Lecture Notes: Binder Substitutions Against an ATP-Dependent DNA Ligase

The target is an ATP-dependent DNA ligase from an unclassified Streptomyces.

Target sequence: MEWRLPEAMLAKAVKDLPTGPFAYEAKRDGFRAILSRNPEYAVEIRSRQGTLLNPGFPELAAAARDLPPVILDGEIVIWHDGRLAFVRLLRRLNRSPESVAAEVRSTPAHYVVFDLLRDEGAGGNVPRLPYQDRRARLEALFAEHELKPPWTLCPMTLDRSEALSWMREWAPAGIEGVVAKRLAGTYQGGARGWEKARKWTPW
Starting binder, an 80-residue minibinder and the first baseline: MFDFSLLSGLSPSVIKVILIAIKIIVKEGKKEGNPKKIKKGLRNIESAIWIYEEDNGDDDDDEKDLKRKIILVVLDFLEQ

A model of the two together, with the target as the first chain:
């Protein structure tokens, strides 16, 4: 099977977080990226539009070489003392290698992983699996390979109340919303099949 | 300096917030006599717009998020 980065699946905005057979994931102020480490140790980190992000995140590109062959969906984030972390991410984009290197030394980026699109497992057609099976494989990947920072598993709950509390209580930590994903849903690149609720006012 | 072509396709409400942010960055940076700081602040505004366009959504909440991120850029600039 050809090693190919799939088109990113999208969310549509909703006013209220849905009830039903959903997983609820915390969404941080960050930058969506598909991350690929192929069997030949080539690393590609790409935006939703396909822009190569490796120059802005050389520390992630370097760390990704140590992953097993994999395609991940996730969010690049930078933690720095609360609400100003997003601005540090902006300093990585379209900047000189020297400027990026200085930012890496000050505030290295992390990658918050919320989906698995390819692994070394049987079949290799991970996007056709239901969300709950893809999430279970992603959790197994983290456990089996003892993945540590910069790799972080996206927080997920099946409890809608808990997800709602994240939007109110974690806003100062950079949580911008909650994404609801149907447990039985497949990964359909380009489709707006996820539901995203945002509503916070930073104080 | 600032690439005003990035404003193409943004709503008047968002453009107003961005222009105010640019005015603040330039005014305060000139008071400090620090042209490098001005340049960095304006580049951060451009990058926030660029991320918004890369993540582009279909609703008003995405525009509110861009406005919020522009405000964060200004607050960061003023704290330096």
């Amino acid at each position: 099977m050809e090693w190919r980065l799939p088109e990113a699946m999208l969310a549509k905005a909703v006013k209220d977080l849905p009830t039903g057979p959903f997983a609820y994931e915390a969404k941080r102020d960050g930058f969506r990226a598909i991350l690929s480490r192929n069997p030949e140790y080539a690393v590609e980190i790409r935006s939703r539009q396909g822009t190569l992000l490796n120059p802005g995140f050389p520390e992630l590109a370097a760390a990704a070489r140590d992953l097993p062959p994999v395609i991940l969906d996730g969010e690049i984030v930078i933690w720095h003392d609360g609400r100003l972390a997003f601005v540090r991410l902006l300093r990585r984009l379209n900047r000189s290698p020297e400027s990026v290197a200085a930012e890496v030394r000050s505030t290295p980026a992390h990658y918050v992983v919320f989906d698995l699109l390819r692994d070394e497992g049987a079949g290799g057609n991970v996007p056709r699996l239901p969300y709950q099976d893809r999430r279970a494989r992603l959790e197994a990947l983290f456990a089996e390979h003892e993945l540590k920072p910069p790799w972080t598993l996206c927080p997920m709950t099946l409890d809608r109340s808990e997800a709602l509390s994240w939007m109110r209580e974690w806003a100062p930590a950079g949580i911008e919303g909650v994404v609801a994903k149907r447990l039985a849903g497949t990964y359909q690149g380009g489709a707006r099949g996820w539901e995203k609720a945002r509503k916070w006012t930073p104080w | 300096m600032f690439d005003f072509s990035l404003l193409s396709g943004l709503s008047p409400s968002v453009i107003k917030v961005i222009l105010i942010a640019i005015k603040i960055i330039v005014k305060e940076g000139k008071k400090e006599g620090n042209p490098k700081k001005i340049k960095k602040g304006l580049r951060n505004i451009e990058s926030a717009i660029w991320i918004y366009e890369e993540d582009n959504g279909d609703d008003d909440d995405d525009e509110k998020d861009l406005k919020r991120k522009i405000i964060l850029v200004v607050l960061d600039f003023l704290e330096q």

Every structure and every binding outcome below was computed from models, not measured, so each effect is a prediction.

Grafting D61→R/R68→L/L72→K onto the baseline was predicted to loosen its grip on the target, and the baseline stayed as it was. All three sit on the binder's helix 3. R68 had formed salt bridges with the target's D29 and E176, while L68 touched nothing steadily. K72 gained a salt bridge with D29, but R61 lost D61's slight contact with the target's R198. Probably the one new charge pair did not repay those lost with R68, though the three substitutions were not separated.

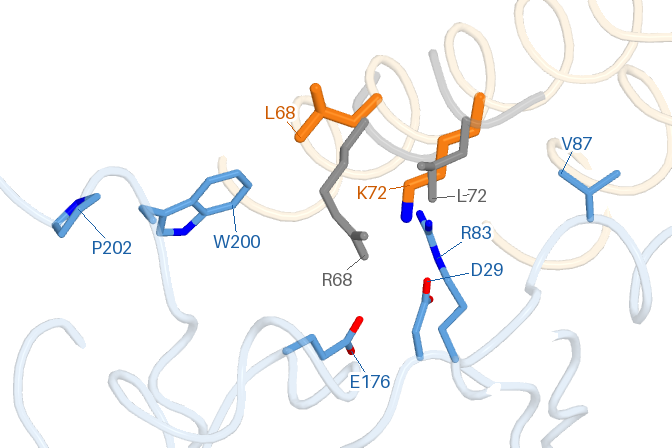
Close-up of R68→L and L72→K, with old side chains gray, new ones orange, and the target's D29, R83, V87, E176, W200 and P202 blue. In every panel, a dashed line is a polar contact in that particular model; a bond that most other predictions lack is treated as absent in the text.

In terms of binding, R43→S/A48→P/D65→F was predicted to be a large step backward, and it was not carried forward. On helix 2, R43 had hydrogen-bonded to the target's N94 and R95, and A48 had rested against L90. On helix 3, D65 had lain against R198. The mutant could not be placed reliably, so its contacts are unknown. Proline tends to disrupt a helix, which may have contributed at position 48.

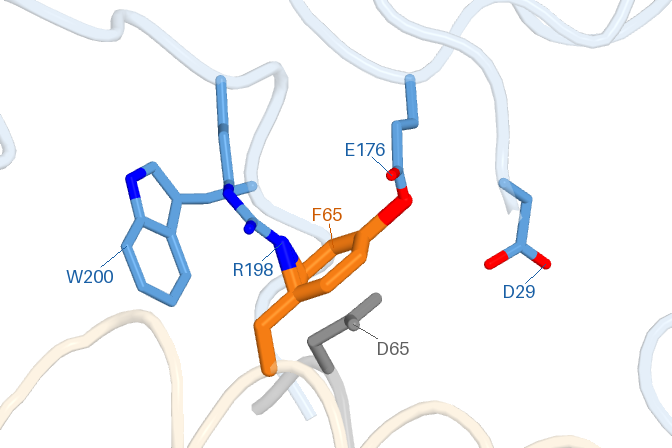
Close-up of D65→F, with the target's D29, E176, R198 and W200.

Variant V17→F/W50→F/K64→Q, scored against the target, showed a predicted gain in affinity and became the new baseline. F50, on helix 2, kept all of W50's contacts, with the target's F31, T51 and L93. Q64, on helix 3, newly touched W200, whereas F17, on helix 1, touched nothing, like V17 before it. Nearby, E54 gained contact with S47 and a backbone hydrogen bond to R48. The contacts don't show which substitution mattered; they suggest only that a smaller aromatic ring was enough at position 50.

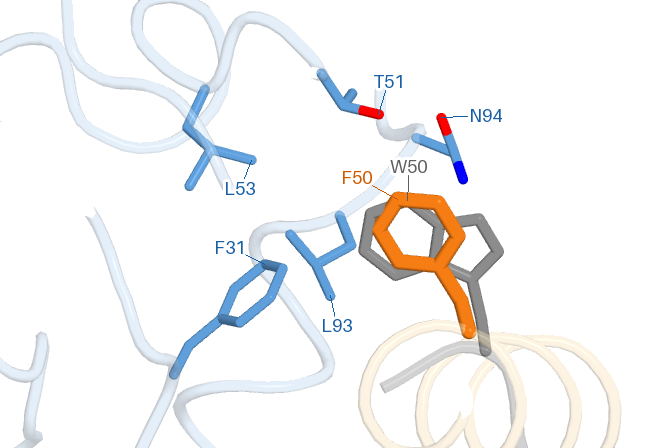
Close-up of W50→F, with the target's F31, T51, L53, L93 and N94.

Grafting N44→D/S47→A onto the baseline was predicted to leave its grip on the target about the same, so the baseline was kept. Both positions are on helix 2. N44 had touched the target's L90 and hydrogen-bonded to R95; D44 instead formed salt bridges with R91 and R95. A47 kept S47's contacts with L90 and L93 but lost its side-chain hydrogen bond to the backbone of L90. The gain in charge pairing may have been offset by the lost contacts.

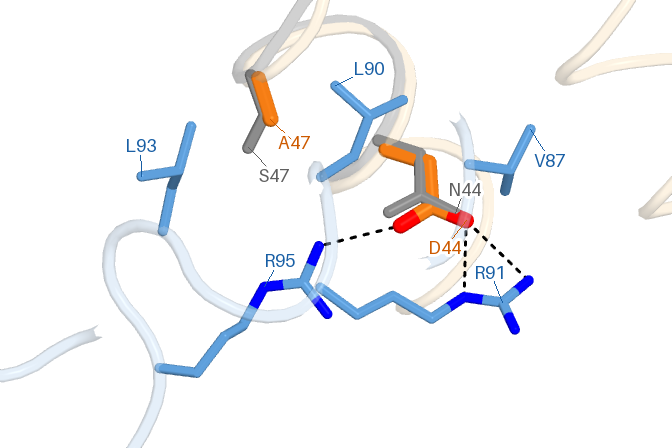
Close-up of N44→D and S47→A, with the target's V87, L90, R91, L93 and R95.

In terms of binding, E54→D/R68→K/V73→I was predicted to be a step backward from the baseline, which stayed in place. On helix 2, D54 kept a hydrogen bond to the target's S47 and added others to the backbone of R48 and Q49, but lost the one to T51. On helix 3, R68 had paired with D29 and touched W200; K68 did neither steadily. I73, also on helix 3, settled against L90. The lost salt bridge is a plausible cause, but the shared changes leave this open.

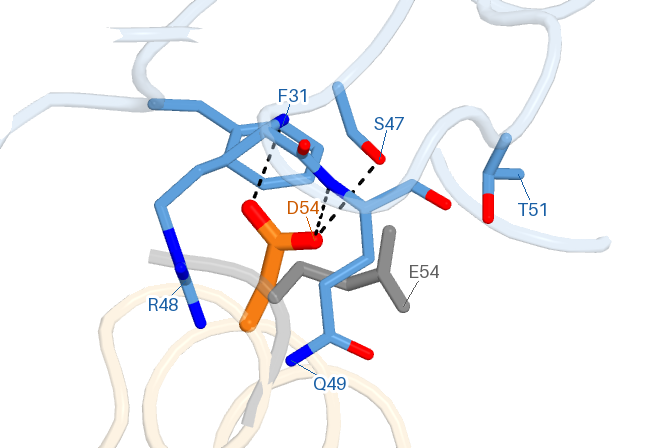
Close-up of E54→D, with the target's F31, S47, R48, Q49 and T51.

Variant E54→M/D76→Q, scored against the target, showed a large predicted loss in affinity, and the baseline was unchanged. E54 had hydrogen-bonded to the target's S47 and T51, and D76, near the end of helix 3, had formed a salt bridge with R91. No trustworthy placement was obtained for the mutant. Neither new side chain carries a charge, so the pairing with R91 could not have been kept, which may explain part of the loss.

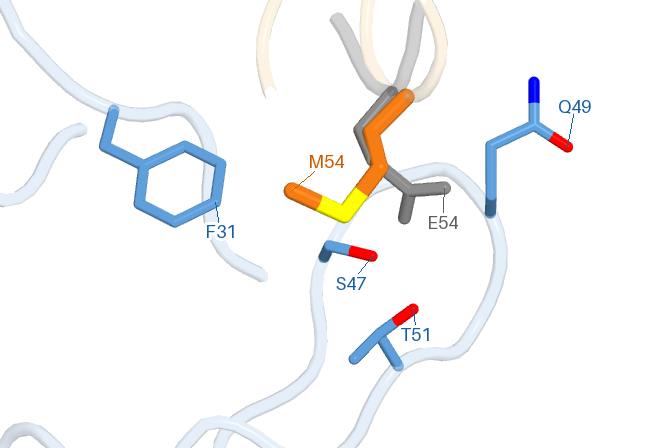
Close-up of E54→M, with the target's F31, S47, Q49 and T51.

Grafting I51→L/R68→L onto the baseline was predicted to loosen its grip on the target greatly, so it was set aside. I51, on helix 2, had nestled among the target's F31, F86, L90 and L93; L51 lost L93. L68 again gave up the salt bridge with D29. Neighbors N44, F50 and E54 each lost a contact as well. New backbone hydrogen bonds from N56 and G57 did not make up the difference. Losing R68's charge probably hurt, but the two substitutions cannot be told apart here.

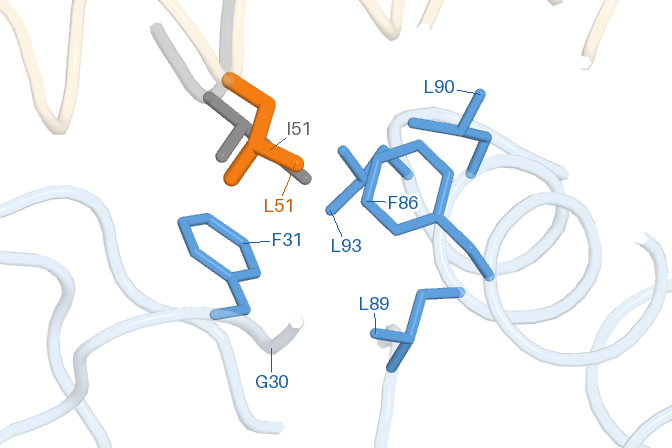
Close-up of I51→L, with the target's G30, F31, F86, L89, L90 and L93.

In terms of binding, D65→E alone was predicted to be a step backward from the baseline, which was retained. D65, on helix 3, had a salt bridge with the target's R198 while sitting near the like-charged D29. E65 kept the salt bridge but also came close to a second acid, E176. The longer side chain may therefore have added repulsion.

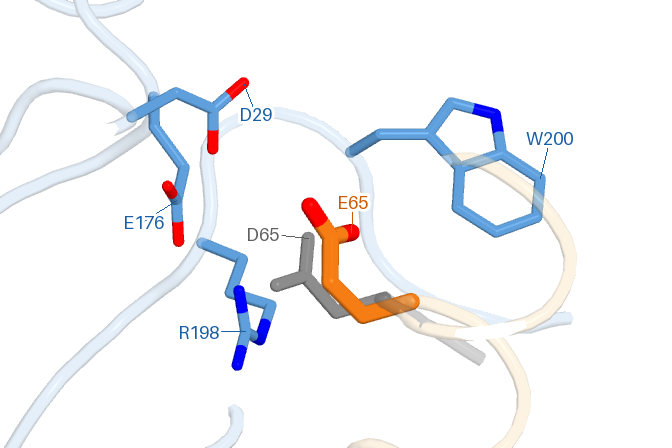
Close-up of D65→E, with the target's D29, E176, R198 and W200.

Variant D55→E, scored against the target, showed a predicted gain in affinity and became the new baseline. At the end of helix 2, D55 had touched only the target's F31. E55 touched F31 and R32, and its side chain hydrogen-bonded to the backbone of R32, although it also neared the like-charged E75. The extra length probably allowed the added contact with R32. Some contacts made by E54, K69 and D76 were lost at the same time.

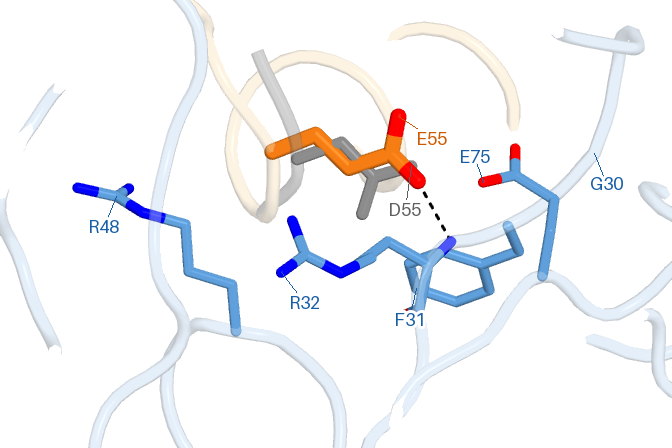
Close-up of D55→E, with the target's G30, F31, R32, R48 and E75.

Grafting S47→A/L72→M onto the baseline was predicted to improve its grip on the target, and this mutant became the baseline. A47 again kept contact with the target's L90 and L93 while losing the hydrogen bond to L90's backbone. On helix 3, L72 had made only slight contact with D29 and V87, whereas M72 rested against F86. K69 also regained a salt bridge with D29. Methionine's longer nonpolar side chain may have helped, but the pair was not separated.

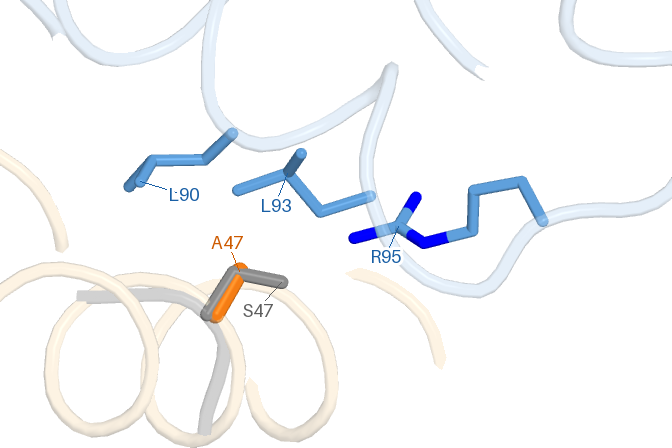
Close-up of S47→A, with the target's L90, L93 and R95.

In terms of binding, E54→S was predicted to be a large step backward from the baseline, which stayed as it was. E54's side chain had touched the target's F31, S47 and Q49 and hydrogen-bonded to S47 and T51. S54 kept only a backbone hydrogen bond to R48, and neighboring E55 lost F31. Serine is probably too short to replace glutamate here.

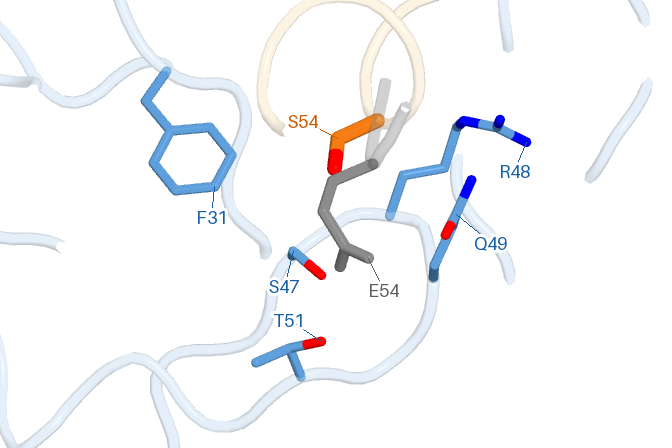
Close-up of E54→S, with the target's F31, S47, R48, Q49 and T51.

Variant R43→K/D59→G/D61→Q, scored against the target, showed about the same predicted affinity, so it was not adopted. K43 still touched the target's R95 but lost R43's hydrogen bond to the backbone of N94. In the loop before helix 3, G59 lost a slight contact with A13. Q61 lost D61's salt bridge with R198, as an uncharged side chain must, but hydrogen-bonded to the backbone of V14. These gains and losses may have roughly balanced.

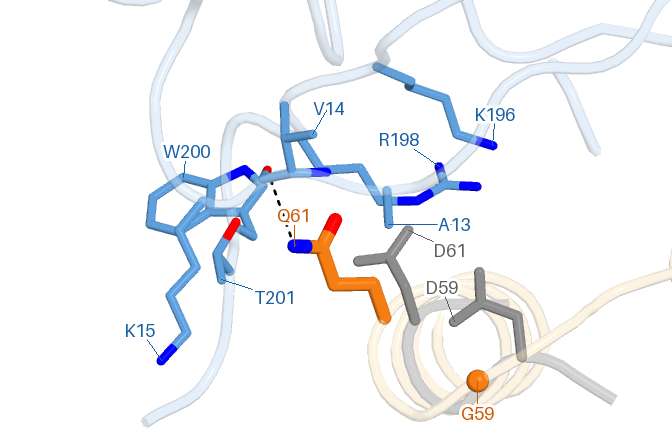
Close-up of D61→Q and D59→G, with the target's A13, V14, K15, K196, R198, W200 and T201.

Grafting I51→Y onto the baseline was predicted to loosen its grip on the target greatly, and the baseline was kept. I51 had touched the target's F31, F86 and L93; Y51 kept the two phenylalanines but lost L93. N44 and A48 also lost L90, and E54 lost S47. The larger tyrosine probably fitted poorly among these nonpolar residues.

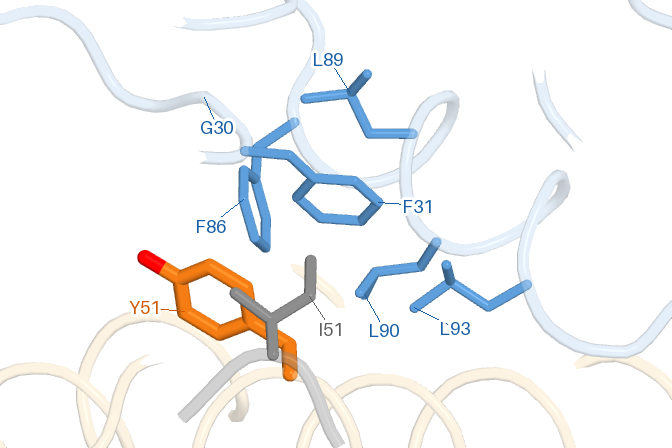
Close-up of I51→Y, with the target's G30, F31, F86, L89, L90 and L93.

In terms of binding, N56→S/G57→Q/D60→E was predicted to be an improvement over the baseline, and it replaced it. In the loop after helix 2, S56 made a backbone hydrogen bond to the target's R48. G57 had touched nothing; Q57 met L10 and R192, and its side chain hydrogen-bonded to R192 and to the backbone of A11. E60 made no steady contact, as with D60, while D61 gained a salt bridge with K196. Glycine has no side chain to offer, so Q57 is a likely contributor, though not an isolated one.

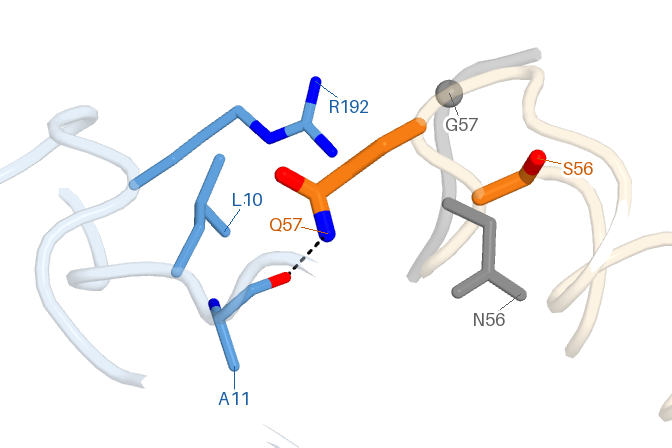
Close-up of G57→Q and N56→S, with the target's L10, A11 and R192.

Variant E54→A/E55→F/K69→A, scored against the target, showed a large predicted loss in affinity, and the baseline stood. E54 had hydrogen-bonded to the target's S47 and T51, E55 to the backbone of R32, and K69 had formed a salt bridge with D29. The model did not settle on a dependable position for the mutant. None of the new side chains can make such polar contacts, which probably contributed.

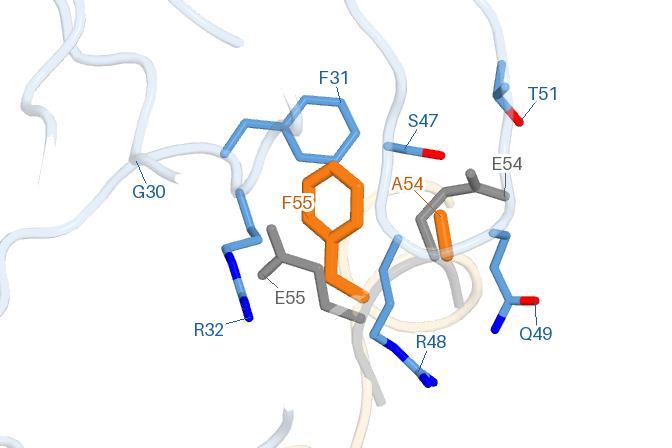
E55→F and E54→A laid onto the earlier design's pose, with the target's G30, F31, R32, S47, R48, Q49 and T51.

Grafting D65→E onto the baseline, now a different one from when this substitution was first tried, was predicted to loosen its grip on the target, so D65 was kept. This time E65 lost the salt bridge with the target's R198, though it still touched that residue, and it pressed against the like-charged E176. Repulsion between the acids again offers a plausible reason.

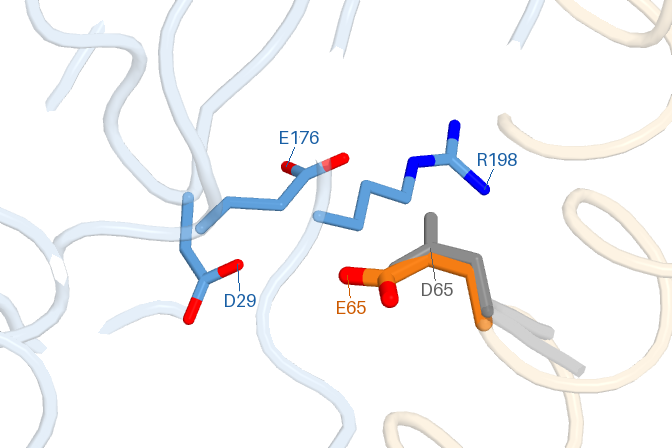
Close-up of D65→E, with the target's D29, E176 and R198.

In terms of binding, R43→K/N44→L/D59→N was predicted to be a step backward from the baseline, which was left unchanged. K43 again lost the hydrogen bond to the backbone of the target's N94. L44 touched L90 and R91 but gave up N44's hydrogen bond to R95, which a nonpolar side chain cannot make. N59, like D59, had no steady contact. D61 and D62 also lost salt bridges with K196, so the cause remains shared.

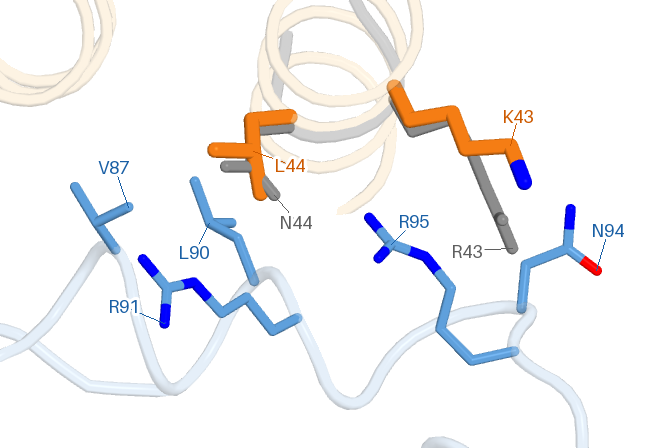
Close-up of N44→L and R43→K, with the target's V87, L90, R91, N94 and R95.

The best design overall was therefore the mutant that introduced S56, Q57 and E60, on top of the substitutions already accepted. It was predicted to bind far better than the starting design.

Final binder sequence: MFDFSLLSGLSPSVIKFILIAIKIIVKEGKKEGNPKKIKKGLRNIEAAIFIYEEESQDDEDDEQDLKRKIIMVVLDFLEQ

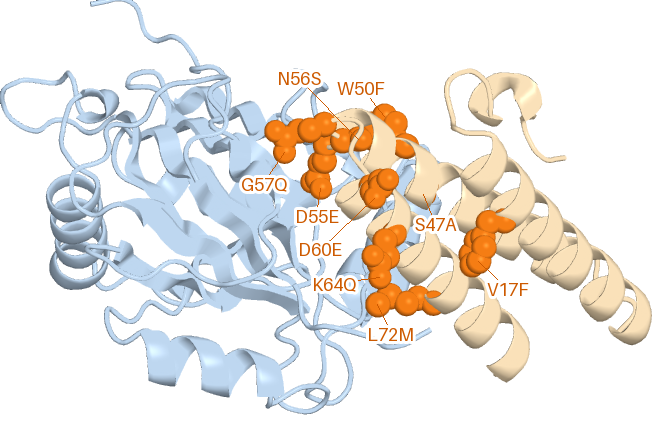
The whole final complex, with the target pale blue, the binder pale orange, and side chains that differ from the start shown as orange spheres.

What does this target want from a binder? On helix 2, the predictions favor a nonpolar face against the target's F31, F86, L90 and L93: phenylalanine at 50, isoleucine at 51 and small alanines at 47 and 48. Tyrosine at 51 was costly on its own; leucine there was tested only alongside the loss of R68. Position 44 favors a polar side chain that can reach R95, and asparagine or aspartate looked workable.

Glutamate at 54 is the clearest requirement. Every replacement tried there fared worse, and serine did so alone. Glutamate at 55 and glutamine at 57 extend the contacts to R32, A11 and R192, although the case for Q57 comes from a combined mutant.

Helix 3 needs charges matched to their partners. Aspartate at 65 suits R198, and lengthening it to glutamate was unfavorable both times. Arginine at 68 and lysine at 69 face the acids D29 and E176, and aspartate at 76 faces R91. Their replacements all came in losing combinations, so the support for each is less direct. Methionine at 72 offers useful nonpolar contact with F86, with the same caution.

The predictions therefore favor avoiding short or nonpolar side chains at 54, extra bulk at 51, a longer acid at 65 and, more tentatively, the loss of arginine at 68 or a proline within helix 2.